# A helical minibinder against human titin

The binder covered a patch of β-strands and adjoining loops on a domain of human titin, the giant elastic protein of muscle. This surface mixed acidic and basic side chains with threonines and a few hydrophobic groups, and the binder laid two helices across it.

Target sequence: MHHHHHHSSKTTLAARILTKPRSMTVYEGESARFSCDTDGEPVPTVTWLRKGQVLSTSARHQVTTTKYKSTFEISSVQASDEGNYSVVVENSEGKQEAEFTLTIQK

Starting binder: QERRRRERERRRLEFEIEQYEEMERLMAEIIREEAREEGGEGEEFYYLYEEGMERFRRRRAARYEEYEEARRRLAAQ

Co-folded model of the target and the binder:
Amino acid sequence: MHHHHHHSSKTTLAARILTKPRSMTVYEGESARFSCDTDGEPVPTVTWLRKGQVLSTSARHQVTTTKYKSTFEISSVQASDEGNYSVVVENSEGKQEAEFTLTIQK
Amino acid sequence: QERRRRERERRRLEFEIEQYEEMERLMAEIIREEAREEGGEGEEFYYLYEEGMERFRRRRAARYEEYEEARRRLAAQ
């Protein structure tokens, strides 16, 4: 019989970001990859954003989300990709957001 | 070009490894605090901490495998 269930009595945990994506500087034409580790019960959803717009997998963008980690990658970066980004991690119990930047060298 | 590509990959792998290790430290701190708050001291604290760490590892087994793969790839360079 387990009694340790009492010390872990929480059935839910507000979504949180454990490790924020690190800002990056890369050369034009190269790839940039951002990731974050998350926590939460229920398992959080992760949304990557730029200027209020949701970023999803597309021609030059790859979003990969597994349990408790998400990665956003831009391949063949262009000068227009430079700027501020954010990631939102959310479940029914809470939400956290982190900001990061991409700087492009020519 | 090949050398620059290898160097970028090395730095990326190093960042991935550092990120996991930071996450593990933070989770251990959280689990320790929760164990102290619930169990106080002595044997109960230690039991709760060990249980918390085991649950953490179990819930994130796939993340751990990614970390080990990054370590293997870095070592192969």

Every structure and binding outcome here was computed, and none was measured. At each step a script mutated the current lead, the best design up to then, and the variant was compared with it.

## Titin's Arg22 and Arg33

Step 1 set Arg12Tyr + Phe15Asn against the starting design, and the predicted advantage went to the variant. On helix 1, Arg12 had pressed against titin's Arg33, positive charge beside positive charge. Tyr12 kept that contact without the repulsion, reached titin's Met24 and hydrogen-bonded to the backbone of its Ser31. Asn15 gave up most of the phenylalanine's contact with titin's Arg22. Charge relief was a plausible cause of the gain, and both mutations entered the current lead.

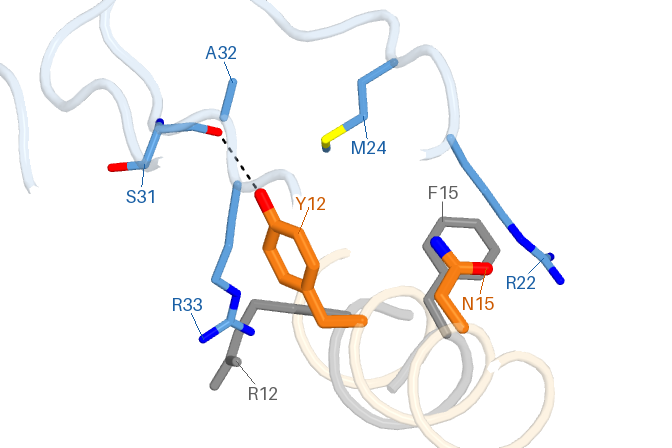
Arg12Tyr + Phe15Asn near titin's Arg22, Met24, Ser31 and Arg33, with old side chains in gray, new ones in orange and target residues in blue. Throughout, dashed lines are the polar contacts of just the one model drawn; some don't hold up in repeat predictions, and the text doesn't count them.

In step 2, Gln19Glu + Arg60His seemed to diminish predicted affinity. Gln19 had hydrogen-bonded to titin's Thr19 and Ser35. Glu19 traded those bonds for a salt bridge to the target's Arg22, but sat near its like-charged Asp37. On helix 2, His60 still touched titin's Tyr68 but lost arginine's bonds to Asp39 and the Thr38 backbone. The binder shifted, and the pair was dropped.

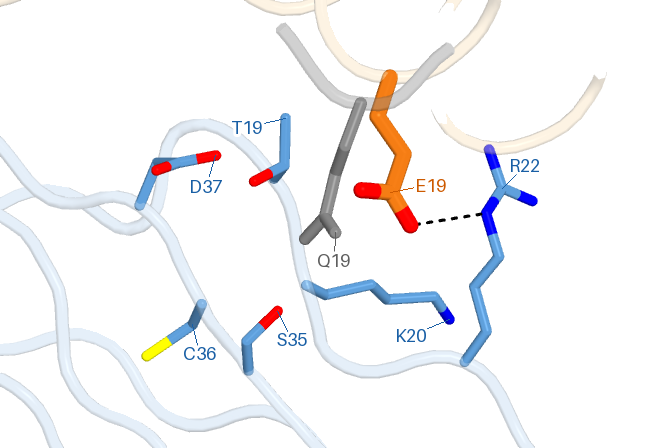
Gln19Glu beside titin's Thr19, Arg22, Ser35 and Asp37.

## Titin's Leu18, Asp39 and Tyr68

Step 3, Leu26Ile + Phe56Ala + Arg60His, appeared to help binding in the model. Ile26 settled against titin's Leu18, which leucine had only grazed. Position 56 had no lasting contact before or after. This time His60 hydrogen-bonded to titin's Asp39 while staying against Tyr68, and the binder's Gln19 gained a bond to the target's Asp37. All three mutations were carried forward. Histidine was thus acceptable at 60, which pointed to Glu19 as the likelier problem in step 2.

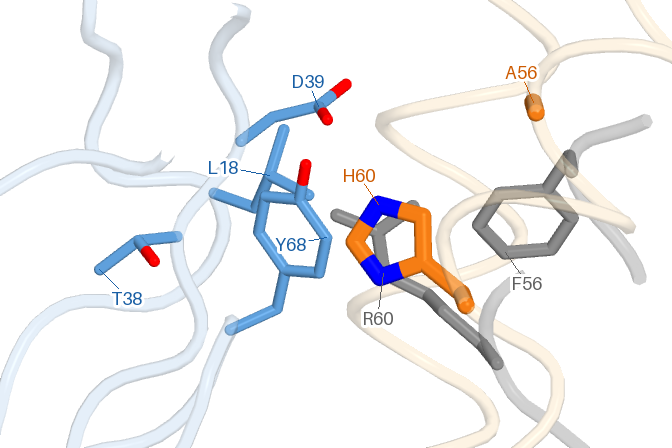
Arg60His and Phe56Ala with titin's Leu18, Thr38, Asp39 and Tyr68.

Step 4, Ile30Lys + Arg59Asn, gave a binder predicted to be far looser than the current lead. Ile30 had rested on titin's Arg16, and lysine put a positive charge beside it. Asn59 kept contact with the target's Tyr68 but lost the salt bridge to Asp39. The binder moved, and His60 lost its own bond to that aspartate. Either mutation could have been responsible.

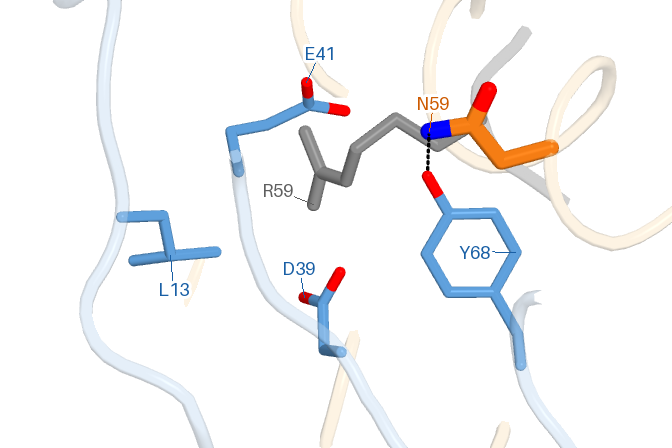
Arg59Asn near titin's Asp39, Glu41 and Tyr68.

With Met23Gly + Tyr47Arg in place at step 5, predicted binding rose. Met23 had lain across titin's Leu18, Thr19 and Asp37, whereas glycine hardly reached the surface. Tyr47 had brushed His7 in the target's histidine tag, and Arg47 found no steady partner. Glycine usually destabilizes a helix, but removing bulk may have let this one seat better, since Gln19 now fitted against titin's Ser35. Both mutations joined the current lead.

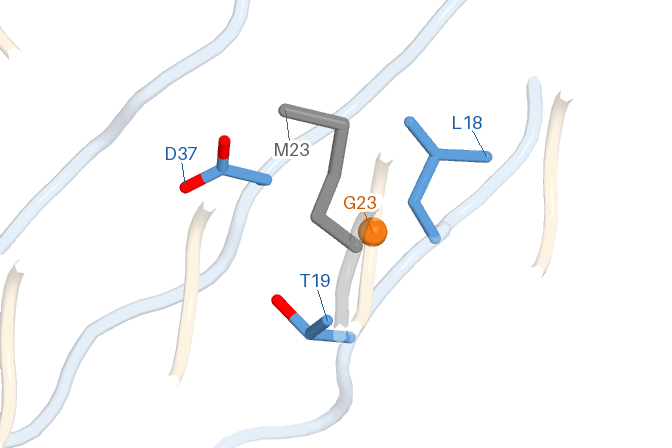
Met23Gly opposite titin's Leu18, Thr19 and Asp37.

Step 6 compared Glu22Phe + Arg59Phe with the current lead, which held a large predicted advantage. Glu22 had paired with titin's Arg22 and leaned on its Thr19, while Arg59 had paired with its Asp39. Phenylalanine could supply neither salt bridge. The variant could not be placed reliably, so its contacts were unknown.

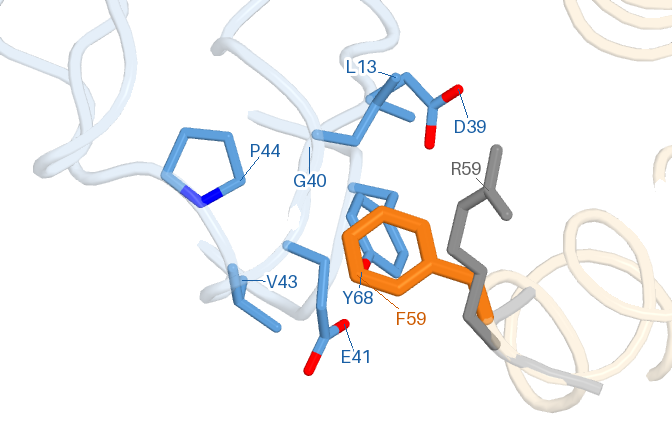
Arg59Phe near titin's Asp39, Glu41 and Tyr68, with the variant overlaid on the earlier design's pose.

## Titin's Asp37 and its neighbors

In step 7, Glu38Gln + Arg63Gln was predicted to lower affinity. Binder position 38 stayed clear of the target. Arg63 on helix 2 had formed a salt bridge with titin's Asp37, despite lying against the positive Lys69. Gln63 touched Tyr68 instead, suggesting that the bridge was worth more than relief from that repulsion.

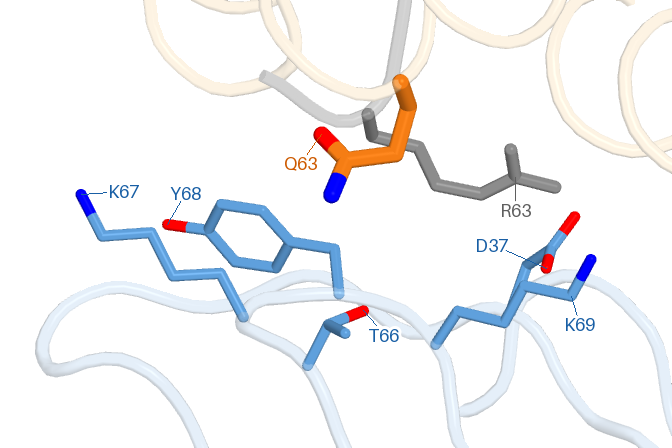
Arg63Gln among titin's Asp37, Tyr68 and Lys69.

Step 8, Tyr20His + Ile26Leu + Arg63Asp, was predicted to hurt binding badly. His20 lost tyrosine's faint contact with titin's Asp37, and Leu26 drew back from the target's Leu18. Asp63, short and negative, could not pair with Asp37 and only skimmed Tyr68. The lost bridge was a natural suspect, though all three positions gave something up.

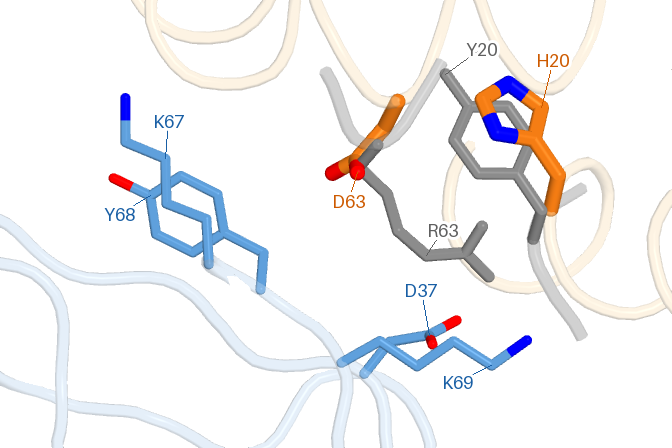
Arg63Asp and Tyr20His near titin's Asp37, Tyr68 and Lys69.

Step 9, Glu22Asp + Ile30Val + Glu51Asp, likely made a looser binder by the prediction. Each side chain lost one carbon. Asp22 no longer bridged to titin's Arg22 and scarcely met its Thr19, although the binder's Glu18 took up the arginine. Val30 still touched the target's Arg16, and position 51 made no steady contact either way. Reach therefore seemed to matter at 22, as well as charge.

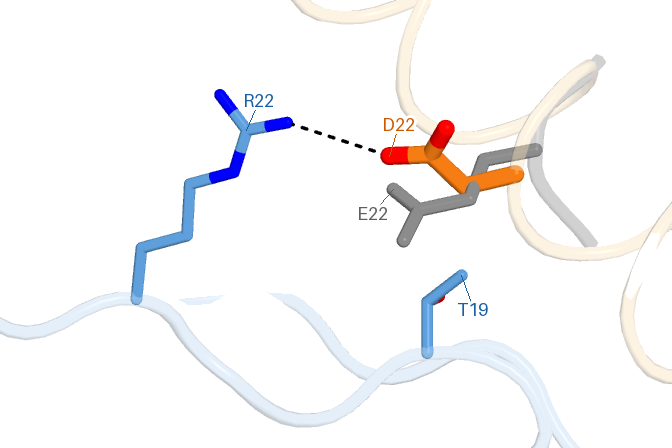
Glu22Asp beside titin's Thr19 and Arg22.

Once Tyr12Phe + Gly23Met were introduced in step 10, computed binding fell. Without the hydroxyl, position 12 had little hold on titin's Arg33. Met23 regained contact with the target's Leu18 and Asp37, but Gln19 came away from titin's Ser35. That mirrored step 5 and supported a small residue at 23, without isolating its effect.

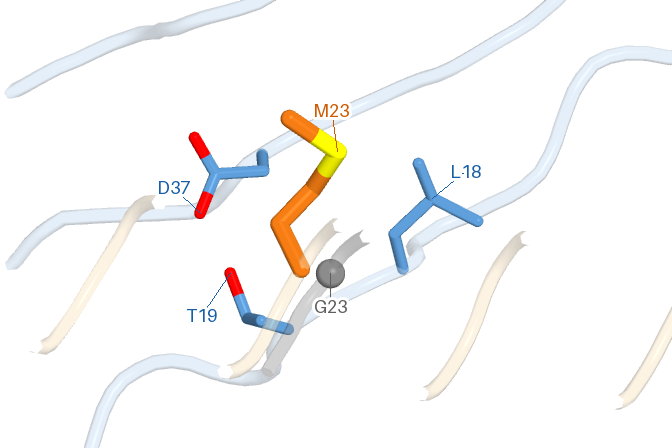
Gly23Met facing titin's Leu18, Thr19 and Asp37.

Step 11 matched Arg59Lys + Arg63Ser against the current lead, and the prediction strongly favored the lead. Lys59 preserved the contacts with titin's Asp39 and Tyr68, while Ser63 replaced the Asp37 salt bridge with hydrogen bonds to Asp37 and Lys69. The binder repositioned, breaking the links from its Glu16 to titin's Lys69 and from its Gln19 to Asp37. Keeping the charge at 59 was not enough in this combination.

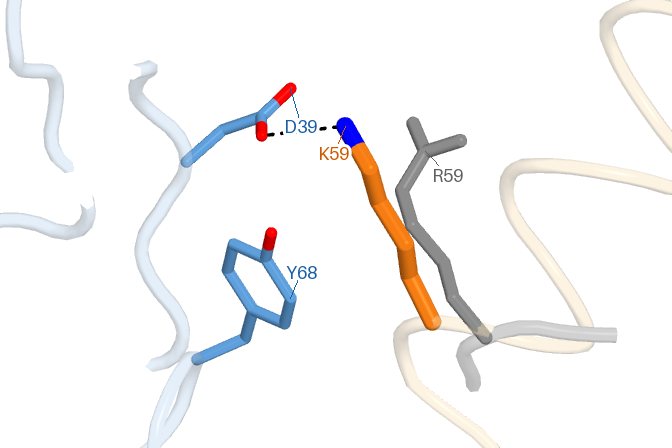
Arg59Lys with titin's Asp39 and Tyr68, the old binder overlaid on the new pose.

## Titin's Lys69

In step 12, Glu16Ala + Glu37Gln seemed to reduce computed affinity. Glu16 on helix 1 had formed a salt bridge with titin's Lys69, which alanine could not replace. Binder position 37 touched nothing consistently, so the missing bridge was the simplest explanation.

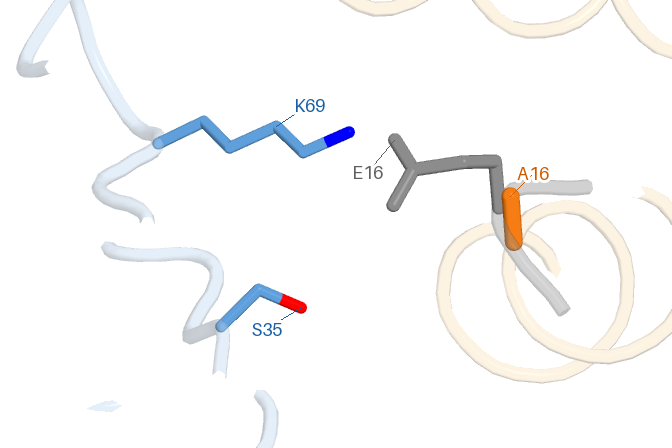
Glu16Ala near titin's Ser35 and Lys69.

Step 13, Glu16Arg + Glu44Pro + Arg59Leu, appeared very damaging to modelled binding. No dependable binding arrangement emerged. Arg16 reversed the charge that had paired with titin's Lys69, and Leu59 removed a partner of its Asp39. Glu44 had been off the interface, but proline there could have disturbed helix 2.

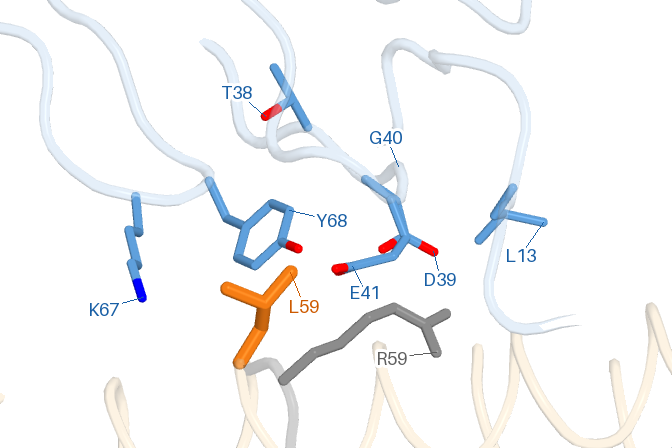
Arg59Leu near titin's Asp39, Glu41 and Tyr68, with the variant superposed on the earlier design's pose.

Step 14, Glu16Gln + Glu38Asn, yielded a binder expected to be much looser than the current lead. Gln16 had glutamate's length without its charge and made only glancing contact with titin's Lys69. Asn38, like the glutamate before it, stayed off the target. The lost bridge fitted step 12, but the contacts did not explain why this drop was larger.

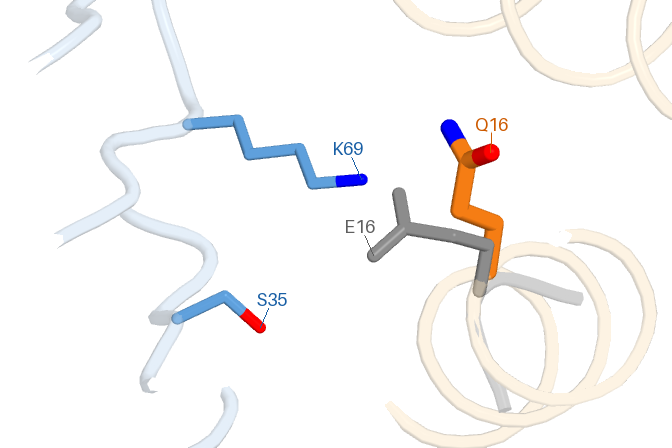
Glu16Gln alongside titin's Ser35 and Lys69.

## Titin's Thr19 and the strand from Ser35 to Asp39

With Glu22Ser + Glu37Tyr + His60Tyr in step 15, predicted binding fell steeply. Ser22 lost the bridge to titin's Arg22, and Tyr37 stayed out of contact. Tyr60 reached the target's Leu18 and the Thr38 backbone but gave up histidine's hydrogen bond to Asp39. Gln19 also lost its bond to titin's Asp37. Broader contact apparently did not repay these polar losses.

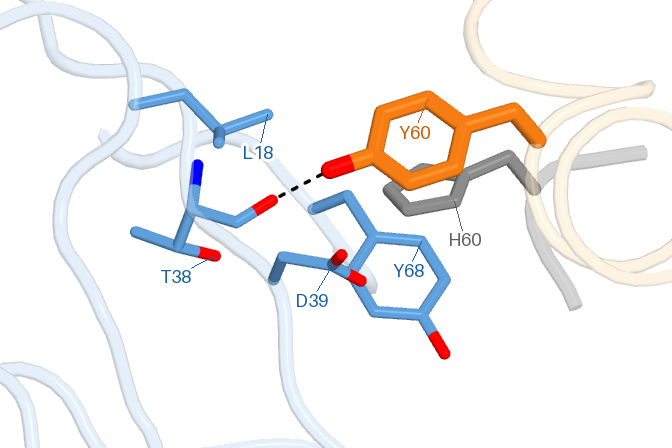
His60Tyr among titin's Leu18, Thr38, Asp39 and Tyr68.

Step 16 put Gln19Arg + Arg59Ser up against the current lead, and the computed advantage stayed with the lead. Arg19 formed a salt bridge with titin's Asp37, but lost glutamine's hydrogen bond to Ser35 and came near the positive Lys69. Ser59 was too short to hold the target's Asp39 and nearly left Tyr68.

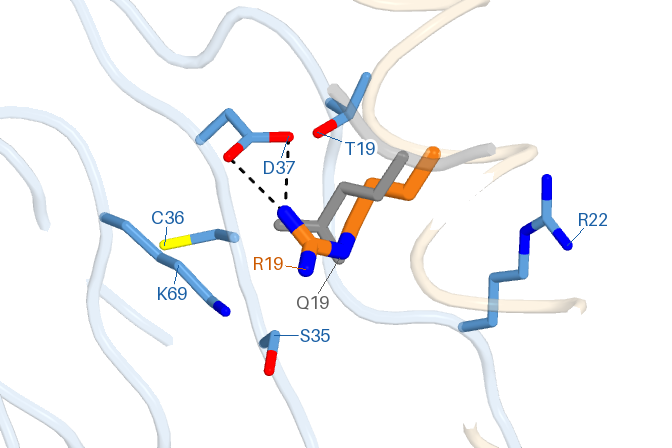
Gln19Arg beside titin's Thr19, Ser35, Asp37 and Lys69.

In step 17, Ile26Arg + Glu38Thr + Arg63Asn was expected to weaken affinity. Arg26 made a poor partner for titin's hydrophobic Leu18, and Thr38 had no partner at all. Asn63 swapped the Asp37 bridge for a hydrogen bond to the backbone of titin's Tyr68. New salt bridges from the binder's Glu18 and Glu34 apparently did not compensate.

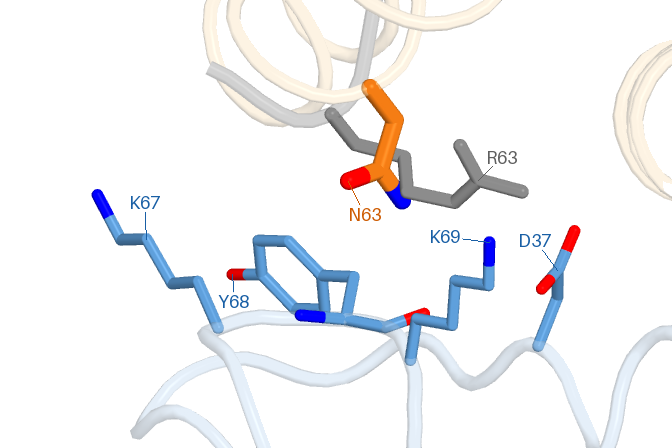
Arg63Asn near titin's Asp37, Tyr68 and Lys69.

Step 18, Gln19Phe + Glu38Arg, seemed to harm predicted binding. Phe19 covered the same titin residues as glutamine and added Lys20, but could not hydrogen-bond to Ser35 or Asp37. With Arg38 away from the interface, the result suggested that position 19 needed polar bonds as well as fit.

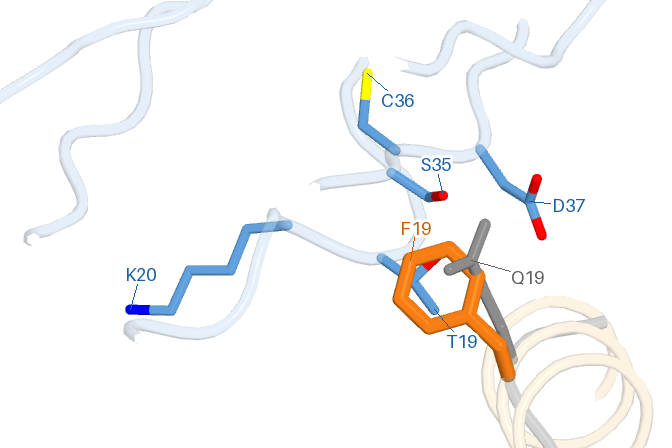
Gln19Phe over titin's Thr19, Lys20, Ser35, Cys36 and Asp37.

Step 19, Glu18Pro + Glu37Tyr, left the binder likely far looser in the model than the current lead. Glu18 had only brushed titin's Arg22, and neither new residue held a contact. Such small changes did not account for the drop. Proline may instead have distorted helix 1 next to Gln19, which slipped off the target's Ser35.

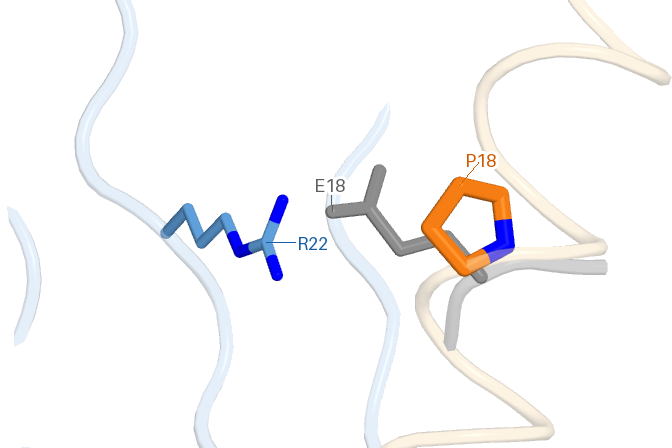
Glu18Pro near titin's Arg22.

## The complex and titin's preferences

The best design was the one from step 5, carrying Arg12Tyr + Phe15Asn + Met23Gly + Leu26Ile + Tyr47Arg + Phe56Ala + Arg60His. It was predicted to bind far better than the starting design, with a confidently modelled interface.

Final binder: QERRRRERERRYLENEIEQYEEGERIMAEIIREEAREEGGEGEEFYRLYEEGMERARRRHAARYEEYEEARRRLAAQ

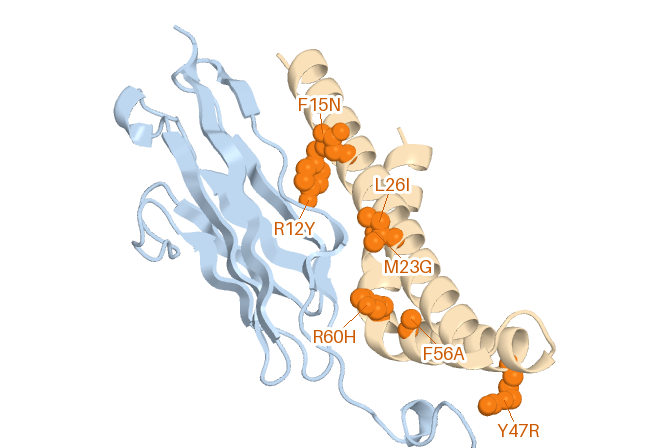
The whole final complex, with titin in pale blue, the binder in pale orange and side chains that differ from the start as orange spheres.

Every step combined mutations, so each preference was an inference. On helix 1, the predictions favored a neutral glutamine at 19, hydrogen-bonding to titin's Ser35 and Asp37, between full-length glutamates at 16 and 22 that paired with its Lys69 and Arg22. They also favored tyrosine at 12 against titin's Arg33, minimal bulk at 23, and hydrophobic Ile26, Met27 and Ile30 over its Leu18 and Arg16. On helix 2, they favored arginines at 59 and 63 for titin's Asp39 and Asp37, with histidine at 60 bonding to Asp39 and resting on Tyr68.

The predictions argued against shortening or neutralizing the salt-bridging side chains, trading polar bonds for aromatic bulk, placing positive charge at 12, 16 or 30 opposite titin's basic residues, and putting proline within the helices.